The target is a calcium-binding protein from Bacillaceae.

Target sequence: MLNITKDLTDEFDIGRNWISIIQESVTFPFKAEVGDWQEWGSPVQEGDQVKVHRIDDFYDNLYGLIVNTRLGRKKYHLPLVDLEPIDLSKEQAAVIDDYKVWFSNR

Starting nanobody (the binder), numbered sequentially: EVQLVESGGGQVETGGSLRLSCQASGSLSSLLFVAWFRQRPGKEREFVATIEIRDGSTTYGSSVKGRFTISRDNAKSTVYLQMNSLKPEDTAVYYCYAFERFSVSWGQGTQVTVSS

Predicted starting complex, target first:
């Protein structure tokens, strides 16, 4: 049996499908904590709490989905994989986690 | 925040070619990736192509693969979209998009019109 979605299963098409899945499953805005990274002096630091307002309508092969966030009054665009939801239901947070697992193994 | 300026749009016959330019206000090396999007009349904005600044790897939307080529010139801080074998369906406003670690930038767009 041919998989008729095989030509549509490249990483970019799958990544864009995640946009729809998350938008349909997850309540926006939600709060998230910024995860660990190495960069000194950045305006966004590990442990900062951001409010995630929406996903950009774009998937990048290296950075994945980019989300629009706010830290206080400032707007930041961050990779979703760098954020840990803190005020979603366990079911909604699991959707974000499923995306991150897929992105890690892609 | 980087500023992006598109140019090179215009009117061309079916089968023709155009080259779009996206000039960034600073060095391309400060960006993580640059992409082209387009918005056809009455449609949502759609992905066209991306180039990763670190390694130069590229990705294309299925409707333009094989006809369009994204490239860059670091010395001119410019990303290009070479559009060949143009079709009326390629008529759209083309937008440049850049991701700079914590921010994104969009250009104002350049119109491409492909006449039959």
């Amino acid at each position: 049996m041919l998989n008729i979605t095989k030509d549509l299963t490249d990483e970019f098409d799958i990544g864009r499908n995640w946009i729809s899945i998350i938008q349909e499953s997850v309540t926006f805005p939600f709060k998230a904590e910024v995860g660990d990274w190495q960069e000194w002096g950045s305006p966004v630091q590990e442990g900062d709490q951001v409010k995630v307002h929406r996903i950009d309508d774009f998937y990048d092969n290296l950075y994945g989905l980019i989300v629009n966030t706010r830290l206080g009054r400032k707007k930041y665009h961050l990779p979703l994989v760098d954020l840990e939801p803190i005020d979603l239901s366990k079911e909604q947070a699991a959707v974000i986690d499923d995306y991150k697992v897929w992105f890690s193994n892609r | 925040e980087v500023q992006l300026v598109e140019s090179g749009g215009g009117q061309v016959e079916t089968g023709g070619s155009l080259r779009l330019s996206c000039q960034a206000s600073g060095s391309l090396s400060s960006l993580l990736f640059v992409a082209w999007f387009r918005q056809r009349p009455g449609k949502e904005r759609e992905f066209v192509a991306t180039i990763e600044i670190r390694d130069g790897s590229t990705t294309y939307g299925s409707s333009v693969k094989g006809r369009f080529t994204i490239s860059r010139d670091n010395a001119k801080s410019t990303v290009y979209l070479q559009m060949n074998s143009l079709k009326p369906e390629d008529t759209a406003v083309y937008y440049c998009y850049a991701f700079e670690r914590f921010s994104v930038s969009w250009g104002q767009g350049t119109q491409v019109t492909v006449s039959s």

All structures and binding effects here are computed, not measured, and may be mistaken.

What does the binder mutation L32Y do in CDR1?

Prediction: The mutant ranks about level with the start, which remains the current lead. Leucine and tyrosine both rest against target Y63, so the ring finds no new partner. Binder R101 loses some contact with target E39.

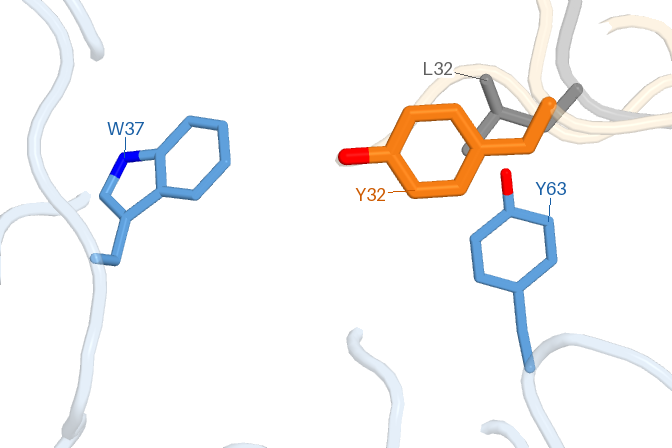
L32Y near target W37 and Y63, with the old side chain gray, the new one orange and target residues blue. In every panel, a dashed line is a polar contact in that particular model; some don't hold up in repeat predictions, and the text doesn't count them.

What happens with F99Y in CDR3?

Prediction: It ranks lower. Binder F99 lies against target I66, H77 and P79, but the tyrosine mutant cannot be placed reliably, leaving no contacts to explain why the hydroxyl hurts in this setting.

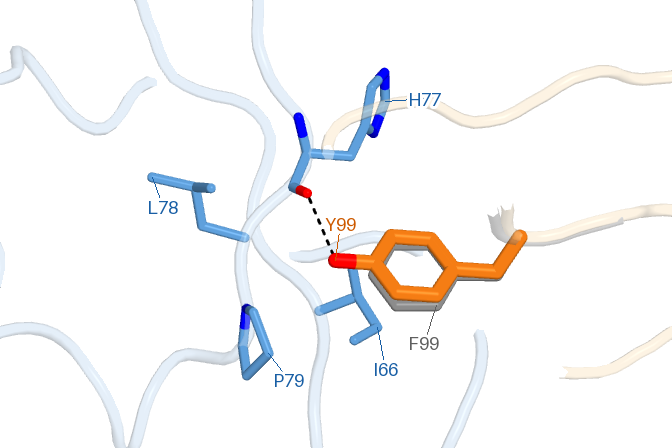
F99Y beside target I66, H77, L78 and P79.

How do L32S and F33S in CDR1 fare together with F102P in CDR3?

Prediction: The effect is large and positive, and this mutant becomes the current lead. Both serines hydrogen-bond to target D60, while S32 still touches target Y63 and S33 target F58. Small hydroxyl groups plausibly suit that carboxylate better than hydrophobic side chains do. Binder P102 covers less surface than phenylalanine did, but retains target P43 and Y76 and the backbone hydrogen bond to target H77. The pose also shifts, bringing binder T50 against target F12. No single mutation can take the credit.

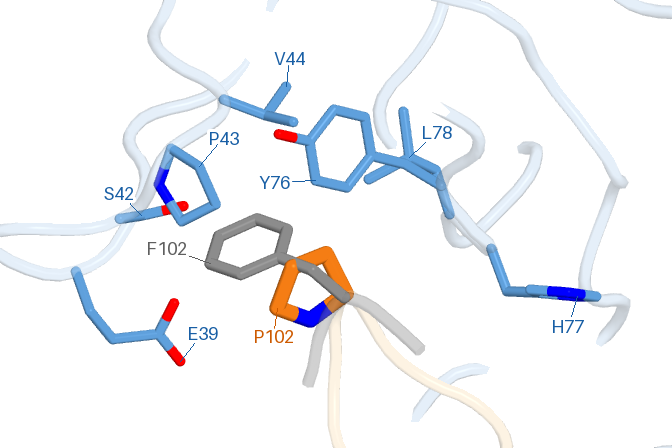
F102P among target P43, Y76, H77 and their neighbors.

What follows from S33K in CDR1 with V104N in CDR3?

Prediction: The mutant ranks far lower and has no dependable pose. Lysine might seem a match for target D60, but it is much longer than the serine that bonds there beside target F58. Asparagine puts a polar amide where valine meets target H77. Either could be responsible.

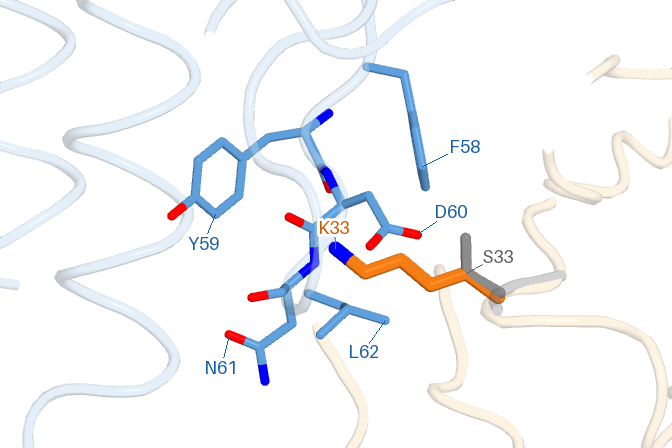
S33K near target F58 and D60, overlaid on the earlier design's pose.

What does S32Y do to CDR1 of the current lead?

Prediction: Its effect is strongly negative, and the binder's placement becomes uncertain. Tyrosine was an even trade for leucine, but here it replaces a serine bonded to target D60. This pose probably depends on a small hydrogen-bond donor at that spot.

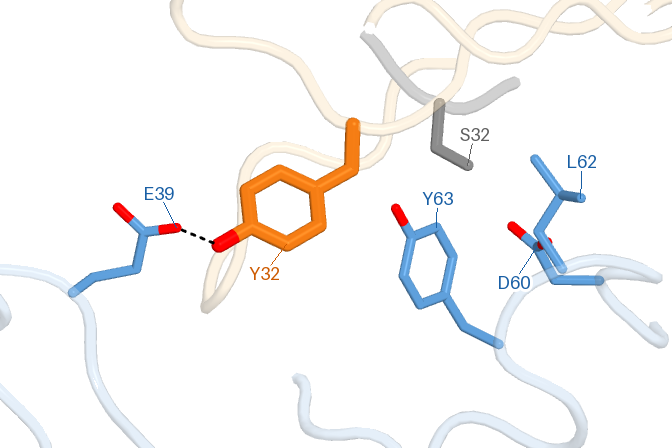
S32Y near target D60 and Y63.

What about E52Y in CDR2 with P102H and V104T in CDR3?

Prediction: Together they rank much lower. Binder Y52 reaches target L8 and D60 and moves its hydrogen bond from the backbone of target N61 to that of Y59. H102 bonds to target S42 but leaves target Y76, and T104 bonds to target H77. Binder F37 and T50 lose target D57 and F12, respectively. The added polar bonds may not repay the lost packing.

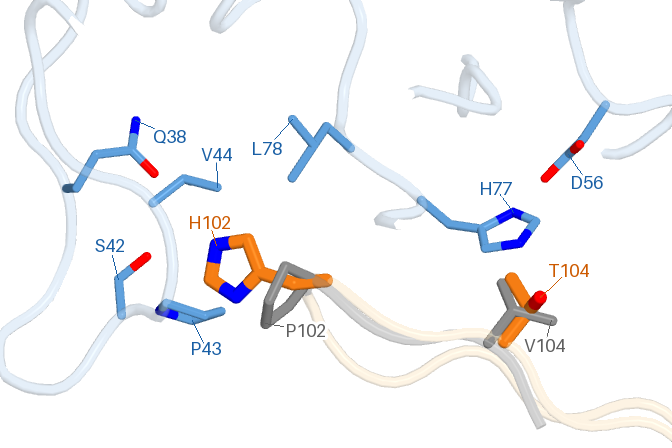
P102H and V104T near target S42, P43 and H77.

How does F99Y fare in CDR3 now that S32, S33 and P102 are present?

Prediction: The mutant ranks higher and becomes the current lead. The ring stays against target Y63, I66 and H77, gives up contact with target D60, and gains a hydrogen bond to the H77 backbone. The same mutation hurt the starting design, so the shifted pose may be what lets the hydroxyl find a partner.

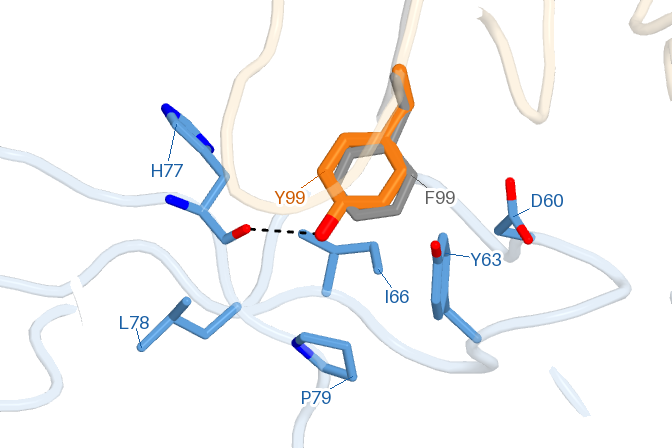
F99Y beside target Y63, I66 and H77.

What is the effect of E52Q in CDR2?

Prediction: The ranking is essentially unchanged, and the current lead stays. Glutamine removes a negative charge near target D60 and still touches target N61, but loses the bond to its backbone. Binder T50 also leaves target F12. Gains and losses may cancel.

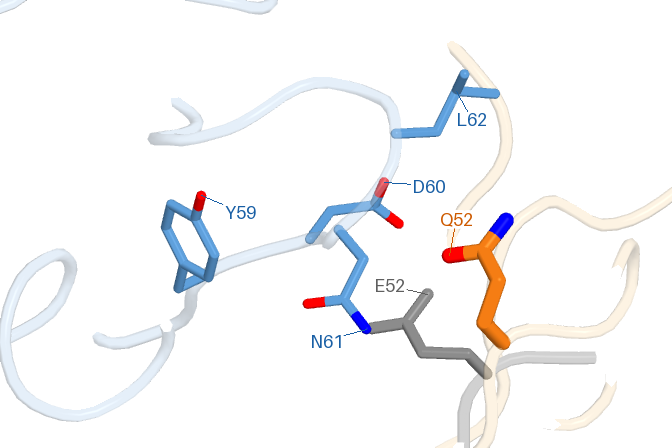
E52Q near target D60 and N61.

What happens when S33Y in CDR1 joins Y97D and Y99M in CDR3?

Prediction: The effect is heavily negative, with no trustworthy pose. Bulky tyrosine replaces the serine bonded to target D60, aspartate puts a charge where a ring met target F58, and methionine lacks the hydroxyl for the target's H77 backbone. Their separate costs are unknown.

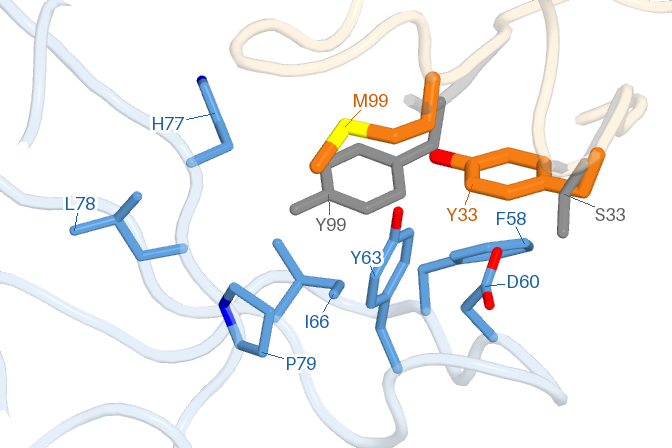
Y99M and S33Y near target F58, D60 and H77, overlaid on the earlier design's pose.

How does the set S32Y, S57G and Y99W, one in each CDR, compare?

Prediction: It ranks far below the current lead. Binder Y32 trades target D60 for a hydrogen bond to target E39, and G57 loses serine's faint contact with target L8 and N61. W99 keeps the bond to target H77 and adds target P79. Binder R54 gains a salt bridge with target E39, but binder S33 and A35 leave target F58, and T50 leaves target F12. S32Y was already costly alone, so tryptophan cannot be judged here.

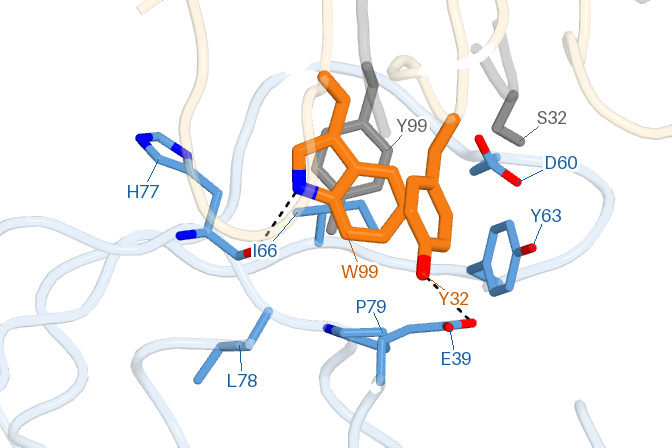
Y99W and S32Y near target E39, D60, Y63 and H77.

What does T50I do in CDR2?

Prediction: This single mutation has a large negative effect. Isoleucine touches target F12 and F58 just as threonine does, but binder S33 loses target F58 and binder E100 loses its hydrogen bond to target Y63. The extra bulk may nudge the binder out of position, even though these aromatic neighbors suit a hydrophobic group.

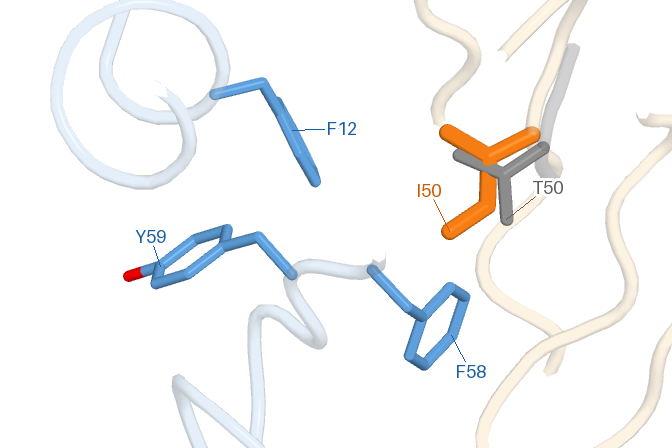
T50I beside target F12, F58 and Y59.

What results from R54Y in CDR2 with Y99K in CDR3?

Prediction: The mutant ranks much lower, and its pose is unresolved. Binder R54 had rested against target L62. Lysine at 99 removes the ring and brings a charge toward the largely nonpolar surface around target I66. That is a plausible cause, though neither mutation is isolated.

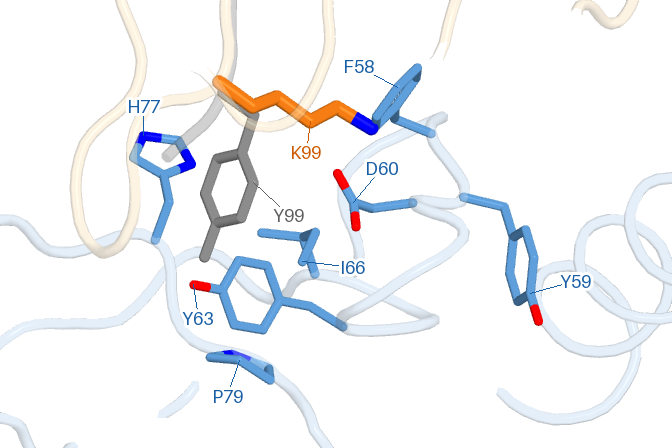
Y99K near target Y63, I66 and H77, overlaid on the earlier design's pose.

How do A35V in CDR1 and R101Y and S103L in CDR3 fare?

Prediction: Their joint effect is strongly negative. Binder V35 still touches target F58, and L103 meets target Y76 where serine only grazed target H77. Y101 bonds to target D60 and reaches target I66, but gives up arginine's salt bridge with target D82. Binder S32 loses its own bond to D60, suggesting that the tyrosine competes for it, and binder S33 and T50 lose target F58 and F12, respectively.

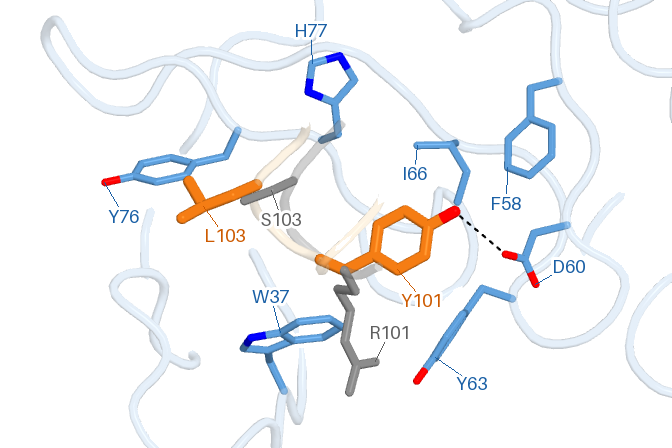
R101Y and S103L near target D60, Y63, I66 and Y76.

What about Y97N and V104I, both in CDR3?

Prediction: The pair ranks far lower. Binder I104 extends beyond target H77 to D56, F58 and I66, while N97 hardly reaches target F58, which the tyrosine had covered. Binder S33, A35 and T50 all lose F58 too. Removing the ring, adding bulk nearby, or both may disturb the pocket around it.

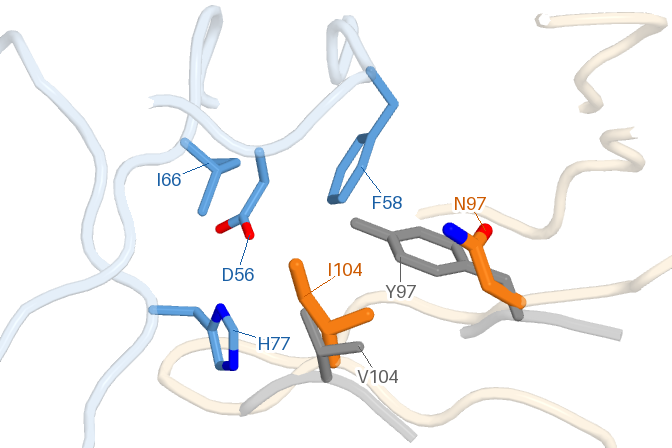
V104I and Y97N near target D56, F58, I66 and H77.

What does E52Q do when paired with T59P, also in CDR2?

Prediction: The effect is positive, making this mutant the current lead. Binder Q52 bonds to the backbones of both target Y59 and N61, without glutamate's charge near target D60. Binder P59 keeps threonine's contact with target F12, and binder D55 gains a bond to target N61. Since E52Q alone was neutral, the gain appears to need the proline, whose rigid backbone may help position the loop.

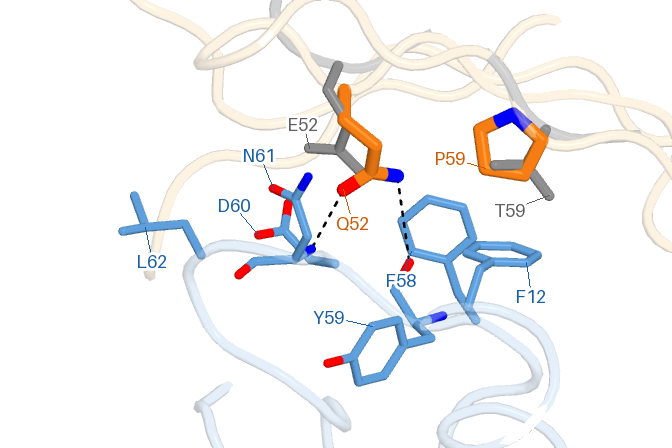
E52Q and T59P near target F12, Y59, D60 and N61.

How does S32F in CDR1 combine with Q52L and S57D in CDR2?

Prediction: The mutant ranks far lower and cannot be positioned with confidence. Phenylalanine cannot make serine's side-chain bond to target D60, nor leucine glutamine's bonds to the target backbone. Aspartate places a charge beside target L8. Any of these may contribute.

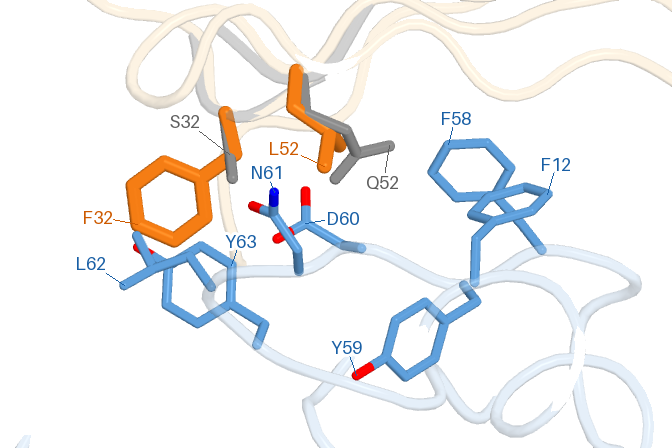
Q52L and S32F near target Y59, D60, N61 and Y63, overlaid on the earlier design's pose.

The best design overall carries L32S, F33S, E52Q, T59P, F99Y and F102P. It ranks far higher than the start and has a confidently predicted interface.

Final sequence: EVQLVESGGGQVETGGSLRLSCQASGSLSSLSSVAWFRQRPGKEREFVATIQIRDGSTPYGSSVKGRFTISRDNAKSTVYLQMNSLKPEDTAVYYCYAYERPSVSWGQGTQVTVSS

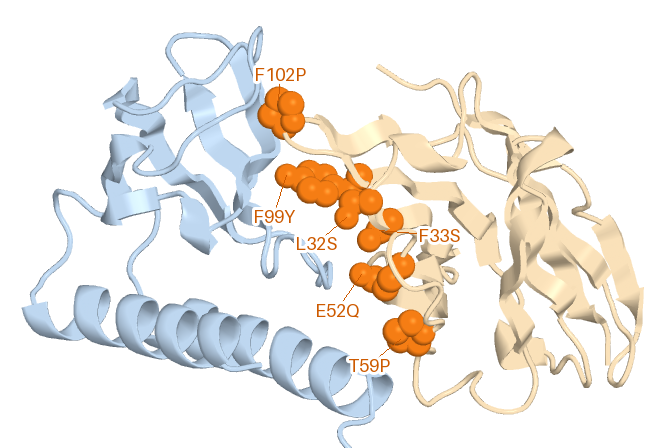
The final complex, with the target pale blue, the binder pale orange and side chains that differ from the start shown as orange spheres.

The predictions favor a close-fitting pocket for target F58, built from binder S33, A35, F37, F47, T50 and Y97, with F47, T50 and P59 also covering target F12. At the target's acidic D60 loop, they favor serines at binder 32 and 33, and glutamine at 52 together with proline at 59. In CDR3 they favor Y99 and P102 bonded to the backbone of target H77, V104 beside that residue, and R101 paired with target E39 and D82. Several of these preferences rest on combined mutations, and the tyrosine at 99 helps only in the shifted pose.

The predictions argue against extra bulk at binder 50 or in place of S32. Less directly, they disfavor large side chains at 33 and loss of the rings at 97 and 99. New contacts did not rescue mutants that loosened the modelled hold on target F12, F58 or D60.